Designing a minibinder for an OmpA family protein

The target is an OmpA family protein from the Bacteroidota/Chlorobiota group, possibly a single domain of it. The site takes in a strand near its C-terminus, neighboring helices and a loop near its N-terminus.

Target sequence: MIFATDKAHIHESSYDEMDQLVKLMEEHPGLQLRVEGHTDSRGAEVYNQRLSEDRAKAVKQYLVKAGINGTRITAIGYGESRPIASNDTSDGQNRNRRVELKISYEN

Starting binder, 64 residues: QLIFQITSQDAERIAPGVYRRTATVTLPDGTVREATSETRVDDDDDDDDDELFLFIPRAALRLQ

Structure prediction before any mutation:
């Protein structure tokens, strides 16, 4: 398998924010987290799919390493398939390059 | 059921070592709030890893 050399990592400037998310999930054991990775439409679709998956997994991996049960966390990459703004403008591309954190209660 | 959503844009490099982070928070009633932060970092890895700068506004982490 050839794609193992490009790994997404959470930058250390975001650790305080990630730790606050850990604390929220620890304080509310019924919370579920869905992490969605997204890209703009530039570049190869297959590459964007992998990038978005790797970014979502990096978020999950941080939380699991901090002690959150992985069954509470879904990590999914959508590549470029879920735009929220126009890919024809720089501002729209910036908005499409994103990670979404969807917080819900288990039923 | 969904309680809230945070959308964290990829950081924009606006100057050497300075990144702008933008996030939006969607509340259960559909209200959307946007927040921006600028962060200075020492950049010594530029090729091997994809660095993810997440912005999670603190107000979004307070449950009522």
């Amino acid at each position: 398998m050839i794609f193992a050399t490009d790994k997404a990592h959470i930058h250390e400037s975001s650790y305080d924010e990630m730790d606050q998310l850990v604390k929220l999930m620890e304080e509310h054991p019924g919370l579920q987290l869905r992490v969605e990775g997204h890209t703009d439409s530039r570049g190869a679709e297959v590459y964007n799919q992998r990038l978005s998956e790797d970014r979502a997994k990096a978020v999950k991996q941080y939380l699991v390493k901090a002690g959150i049960n992985g069954t509470r966390i879904t990590a999914i990459g959508y590549g470029e398939s879920r735009p929220i703004a126009s890919n024809d403008t720089s501002d729209g591309q910036n908005r499409n390059r994103r990670v979404e954190l969807k917080i819900s209660y288990e039923n | 059921q969904l309680i809230f959503q945070i959308t964290s844009q990829d950081a924009e490099r606006i100057a050497p070592g300075v990144y702008r982070r933008t996030a939006t928070v969607t509340l259960p009633d559909g209200t959307v709030r946007e927040a921006t932060s600028e962060t200075r970092v020492d950049d010594d890895d530029d090729d091997d890893d994809d660095e993810l700068f997440l912005f999670i506004p603190r107000a979004a982490l307070r449950l009522q």

All structures and outcomes here come from computation, and none has been measured. Each candidate makes a few swaps in the parent sequence, the best design so far, and is compared with it. At the start, the binder's first strand pairs with the target strand from Val99 to Tyr105, while a later strand, beginning around binder Leu52, runs along target His9 to His11.

With D50S+L52E, predicted affinity falls. Binder Leu52 had made backbone hydrogen bonds to target His9 and His11 while resting against Ile10, Arg55 and Val99. Glutamate only grazes the area, and Ser50 loses its predecessor's bond to target His9. A charge probably suits this partly hydrophobic spot poorly.

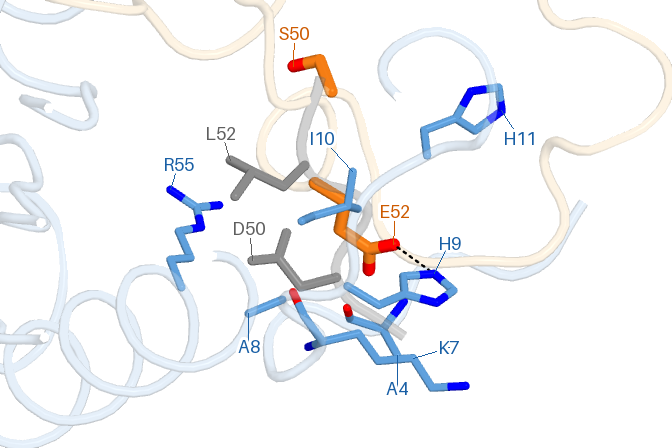
D50S+L52E near target His9, Ile10 and Arg55, with old side chains gray, new ones orange and target residues blue. In every panel, a dashed line is a polar contact in that particular model; the text counts only contacts that most of the models share.

The calculation disfavors L52I+F53R+F55W+R58D. Binder Ile52 gives up the bonds to target His9 and His11 and pairs with target Ile2 instead, which Arg53 also touches. Binder Asp58 mostly loses contact with target Gln20, and Trp55 adds little. The altered strand pairing may be the cost.

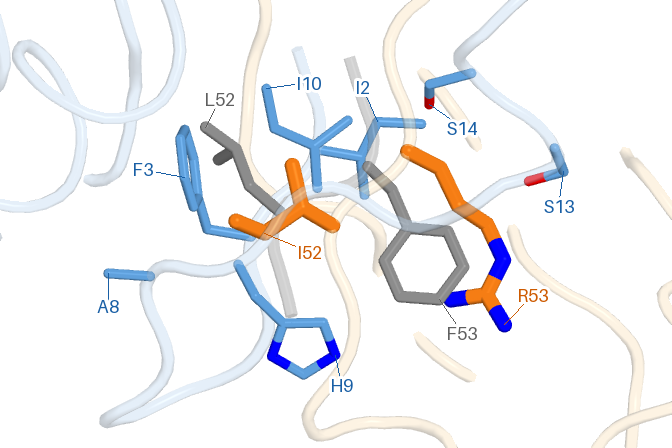
L52I and F53R with target Ile2, Phe3 and Ile10.

I3L+Q5R leaves predicted affinity about level. Binder Leu3 keeps the backbone bond to target Ile103. Arg5 loses glutamine's hydrogen bond to target Glu100 and puts a positive charge near Lys102, apparently at little net cost. The parent sequence stays.

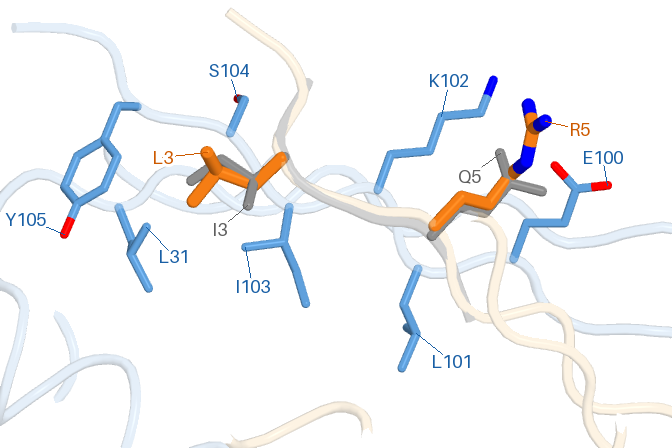
I3L+Q5R beside target Glu100, Lys102 and Ile103.

L2R+D50N ranks higher and becomes the parent sequence. Binder Leu2 had leaned on target Lys102, whereas Arg2 hydrogen-bonds to Tyr105 and lies against it and Asn107. Binder Gln1 and Ile3 lose their backbone bonds in the rearrangement. Asn50 keeps the bond to target His9 and touches Lys7 instead of Ala8. Either swap could be responsible.

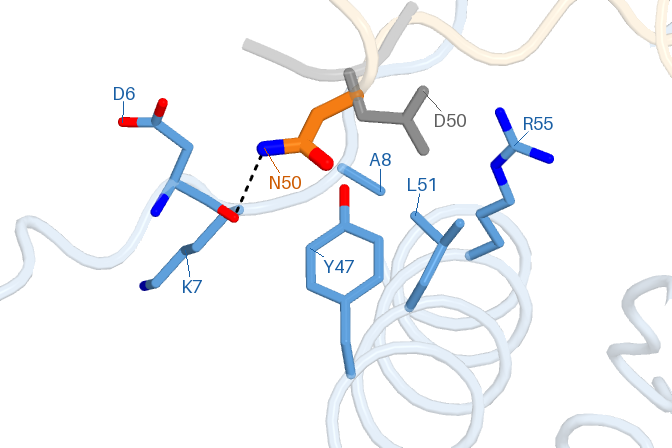
D50N near target Asp6, Lys7 and Ala8.

Predicted affinity rises with I3T+I6V+D49P+L52F, and all four swaps carry forward. Binder Phe52 retains leucine's backbone bonds, and its larger ring, though leaving target Val99, reaches Ala8, His9, Ala58 and Val59. Thr3 settles against target Ser104, Val6 holds Leu101 as isoleucine did, and Pro49 gives up a backbone bond to Arg55. The ring's wider reach is suggestive, but nothing here isolates it.

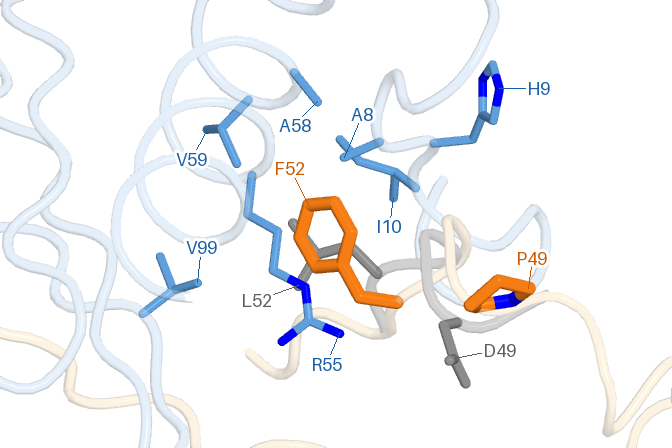
L52F and D49P with target Ile10, Arg55, Ala58 and Val59.

For R2L+E51V+F52L+F53P, the predicted effect is strongly negative. Binder Leu2 and Val51 preserve the earlier contacts, while Leu52 covers less surface than the ring did. Pro53 largely loses phenylalanine's contact with target His11, and binder Asp10 loses its salt bridge to target Arg97. Proline lacks a backbone NH and fits strands poorly, making it a plausible culprit.

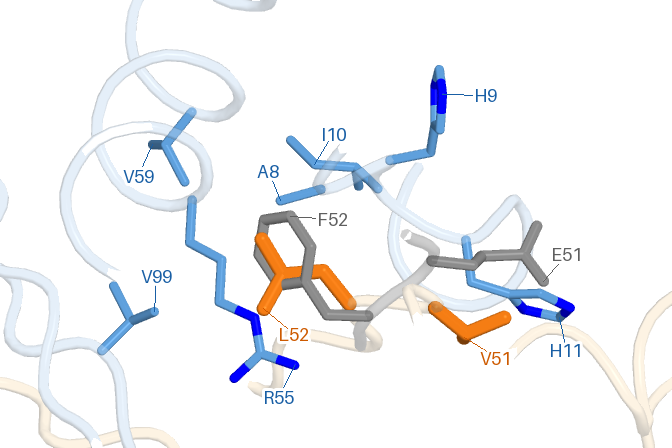
F52L and E51V beside target His9, Ile10 and His11.

F4Q+F52R ranks lower. Binder Gln4 keeps the backbone bond to target Ile103 but lacks the ring's contacts with that residue and Tyr105. Arg52 loses the bonds to target His9 and His11 and sits near the like-charged Arg55. Position 52 has now lost its pairing with a charge of either sign.

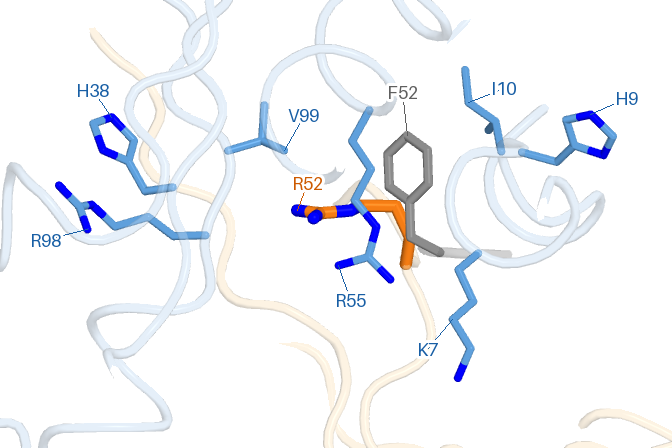
F52R near target His9, Ile10 and Arg55.

The calculation is essentially indifferent to R2L+F4M+V6I+D10Q, so it is not kept. The binder's backbone bonds survive at all four positions, although Met4 loses the ring's side-chain contacts. Gln10 replaces aspartate's salt bridges to target Arg55 and Arg97 with a hydrogen bond to Arg55, suggesting that the charge is dispensable in this combination.

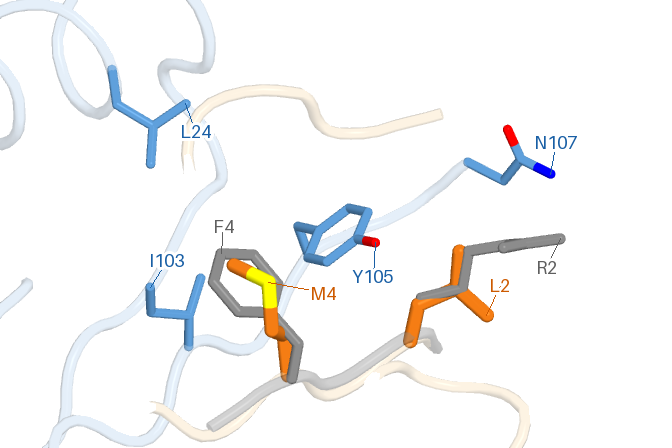
R2L and F4M beside target Ile103, Tyr105 and Asn107.

R2F+Q9N makes predicted affinity fall sharply. Binder Phe2 still pairs with target Tyr105 but leaves Asn107, and binder Phe4 slips off Tyr105. The shorter Asn9 hydrogen-bonds to the backbone of target Asn94 and Arg95, where glutamine had rested against them. These modest changes do not explain so large a drop.

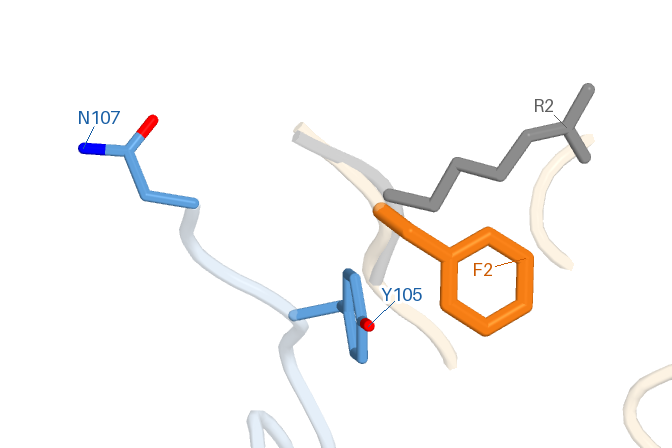
R2F with target Tyr105 and Asn107.

E51A+F52L ranks about even with the parent sequence, which stays. Binder Ala51 still touches target His11. Leu52 keeps both backbone bonds and contacts target Ile10, Arg55 and Val99. The ring's extra reach therefore seems to matter less than a hydrophobic side chain that preserves the pairing.

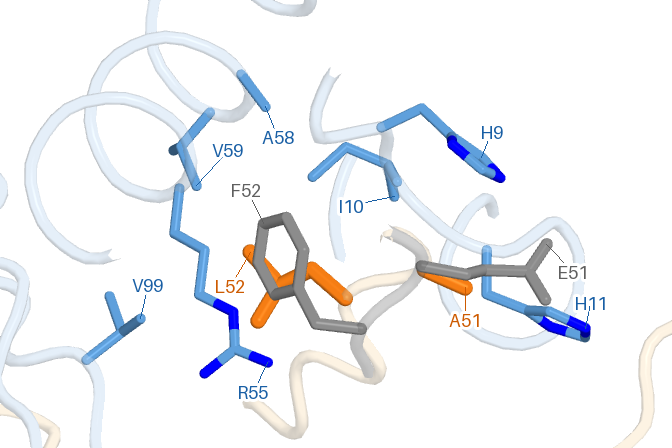
E51A+F52L near target His11, Ile10 and Val99.

R21A+L63N is disfavored by the calculation. Binder Arg21 had formed a salt bridge with target Glu17, and Leu63 had nestled against target Leu24, His28 and Tyr105. Neither replacement holds a lasting contact. Alanine cannot pair with a charge and asparagine is a poor partner for a greasy patch, so either loss could matter.

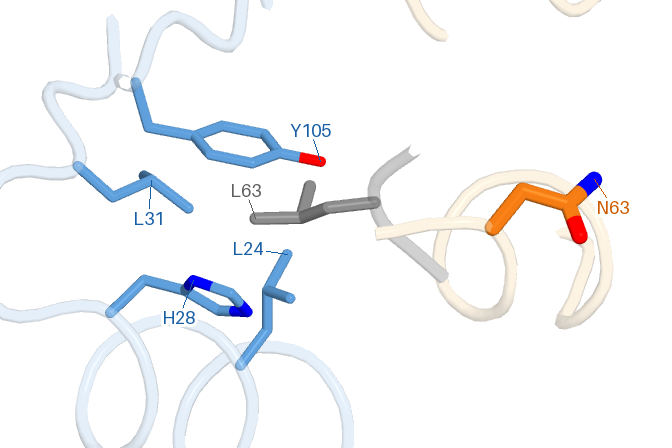
L63N beside target Leu24, His28 and Tyr105.

T3I+Q5T has a roughly neutral predicted effect and is set aside. Binder Ile3 only brushes target Ser104, where threonine had sat snugly. Thr5 stays against target Lys102 without glutamine's hydrogen bond to Glu100, a bond that again looks optional.

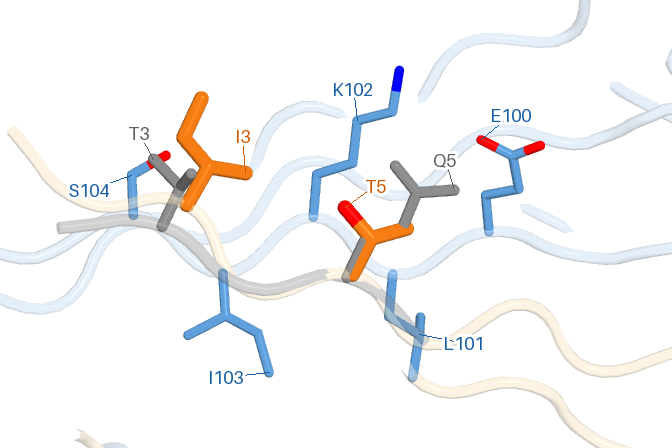
T3I+Q5T along target Glu100, Lys102 and Ser104.

F4M+V6L+S8E+F52D ranks far lower. The binder shifts on the target, and Asp52 loses all of phenylalanine's contacts, merely grazing target Ile2. Met4 and Leu6 keep their backbone bonds, as does Glu8, but it brings a negative charge close to target Glu17. That repulsion and another charge at position 52 are both likely contributors.

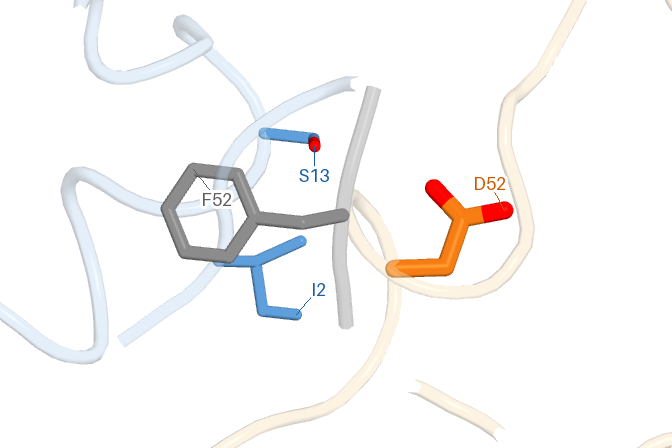
F52D near target Ile2 and Ser13, with the old binder laid onto the new pose.

F4T+S8I is favored by the calculation and becomes the parent sequence. Binder Ile8 keeps serine's backbone bond to target Val99 and adds a hydrophobic contact with Leu101. Thr4 stays paired with target Ile103 without the ring's contacts. Elsewhere, binder Thr3 gains a hydrogen bond to target Ser104, Leu54 reaches target Ile10, and the Ile56 backbone bonds to target Glu17. Both new residues are beta-branched and suit strands, which may help alongside the added contacts.

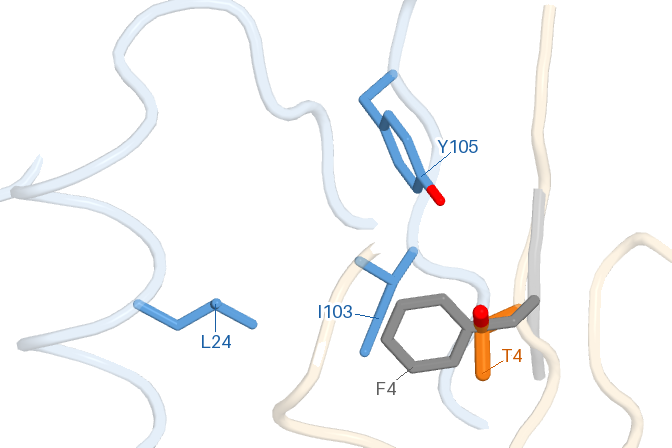
F4T near target Leu24, Ile103 and Tyr105.

Predicted affinity holds about steady with D46E+F52L, and the parent sequence is retained. Neither acid at binder position 46 stays in contact with the target. Leu52 gives up target Ala58 and Val59, among others, yet keeps its backbone bonds and its hold on Ile10 and Arg55. Leucine again appears an adequate substitute.

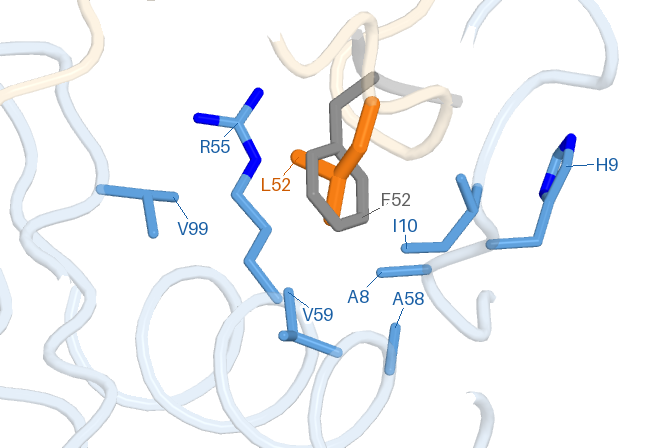
F52L with target Ile10, Arg55, Ala58 and Val59.

The predicted effect of R2L+T3L is negative. Binder Arg2 had paired with target Tyr105 and Thr3 had hydrogen-bonded to Ser104, but the leucines scarcely reach the target strand. Binder Val6 also loses its side-chain contact with target Leu101, and Leu63 with Tyr105. Leucine has kept its backbone bond at each position in other settings, so this loosening may depend on the combination.

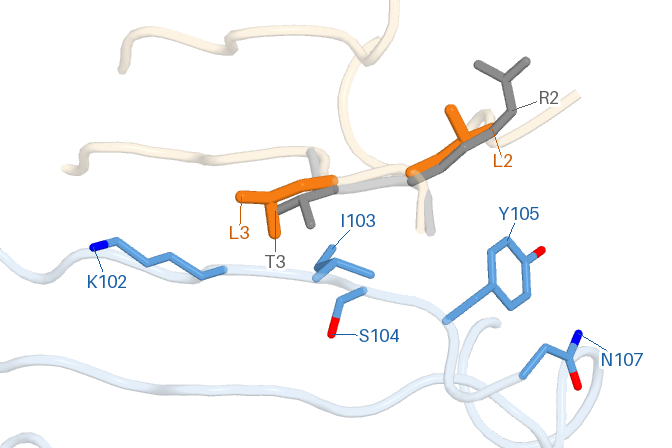
R2L+T3L along target Ile103, Ser104 and Tyr105.

The best design overall carries L2R+I3T+F4T+I6V+S8I+D49P+D50N+L52F. It ranks far higher than the start, and its interface is predicted with confidence.

Final binder: QRTTQVTIQDAERIAPGVYRRTATVTLPDGTVREATSETRVDDDDDDDPNEFFLFIPRAALRLQ

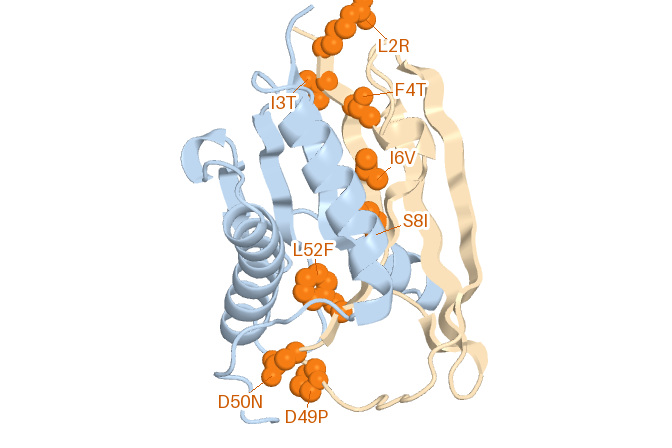
The final complex, with the target pale blue, the binder pale orange and side chains that differ from the start as orange spheres.

The predictions favor a binder that pairs backbone to backbone with two stretches of this target. Binder positions 2, 4, 6, 8 and 10 follow target Tyr105, Ile103, Leu101, Val99 and Arg97. Positions 6 and 8 do well with branched hydrophobic side chains against target Leu101, and position 4 needs no aromatic ring. The best design has arginine and threonine at positions 2 and 3, while positions 5 and 10 appear to tolerate some change.

At target His9 to His11, the predictions favor phenylalanine or leucine at binder position 52, resting on target Ile10 and Arg55. They also support keeping binder Phe53 against target His11, Arg21 opposite target Glu17, and the hydrophobic Leu63 by target Leu24 and His28. Binder Leu54 and Ile56 cover target Met18, Leu21, Val99 and Leu101, though neither is varied.

The clearest thing to avoid is a charge at binder position 52. Proline at 53, an acid at 8, and phenylalanine at 2 together with asparagine at 9 also appear in strongly disfavored candidates, though none of these swaps is tested alone.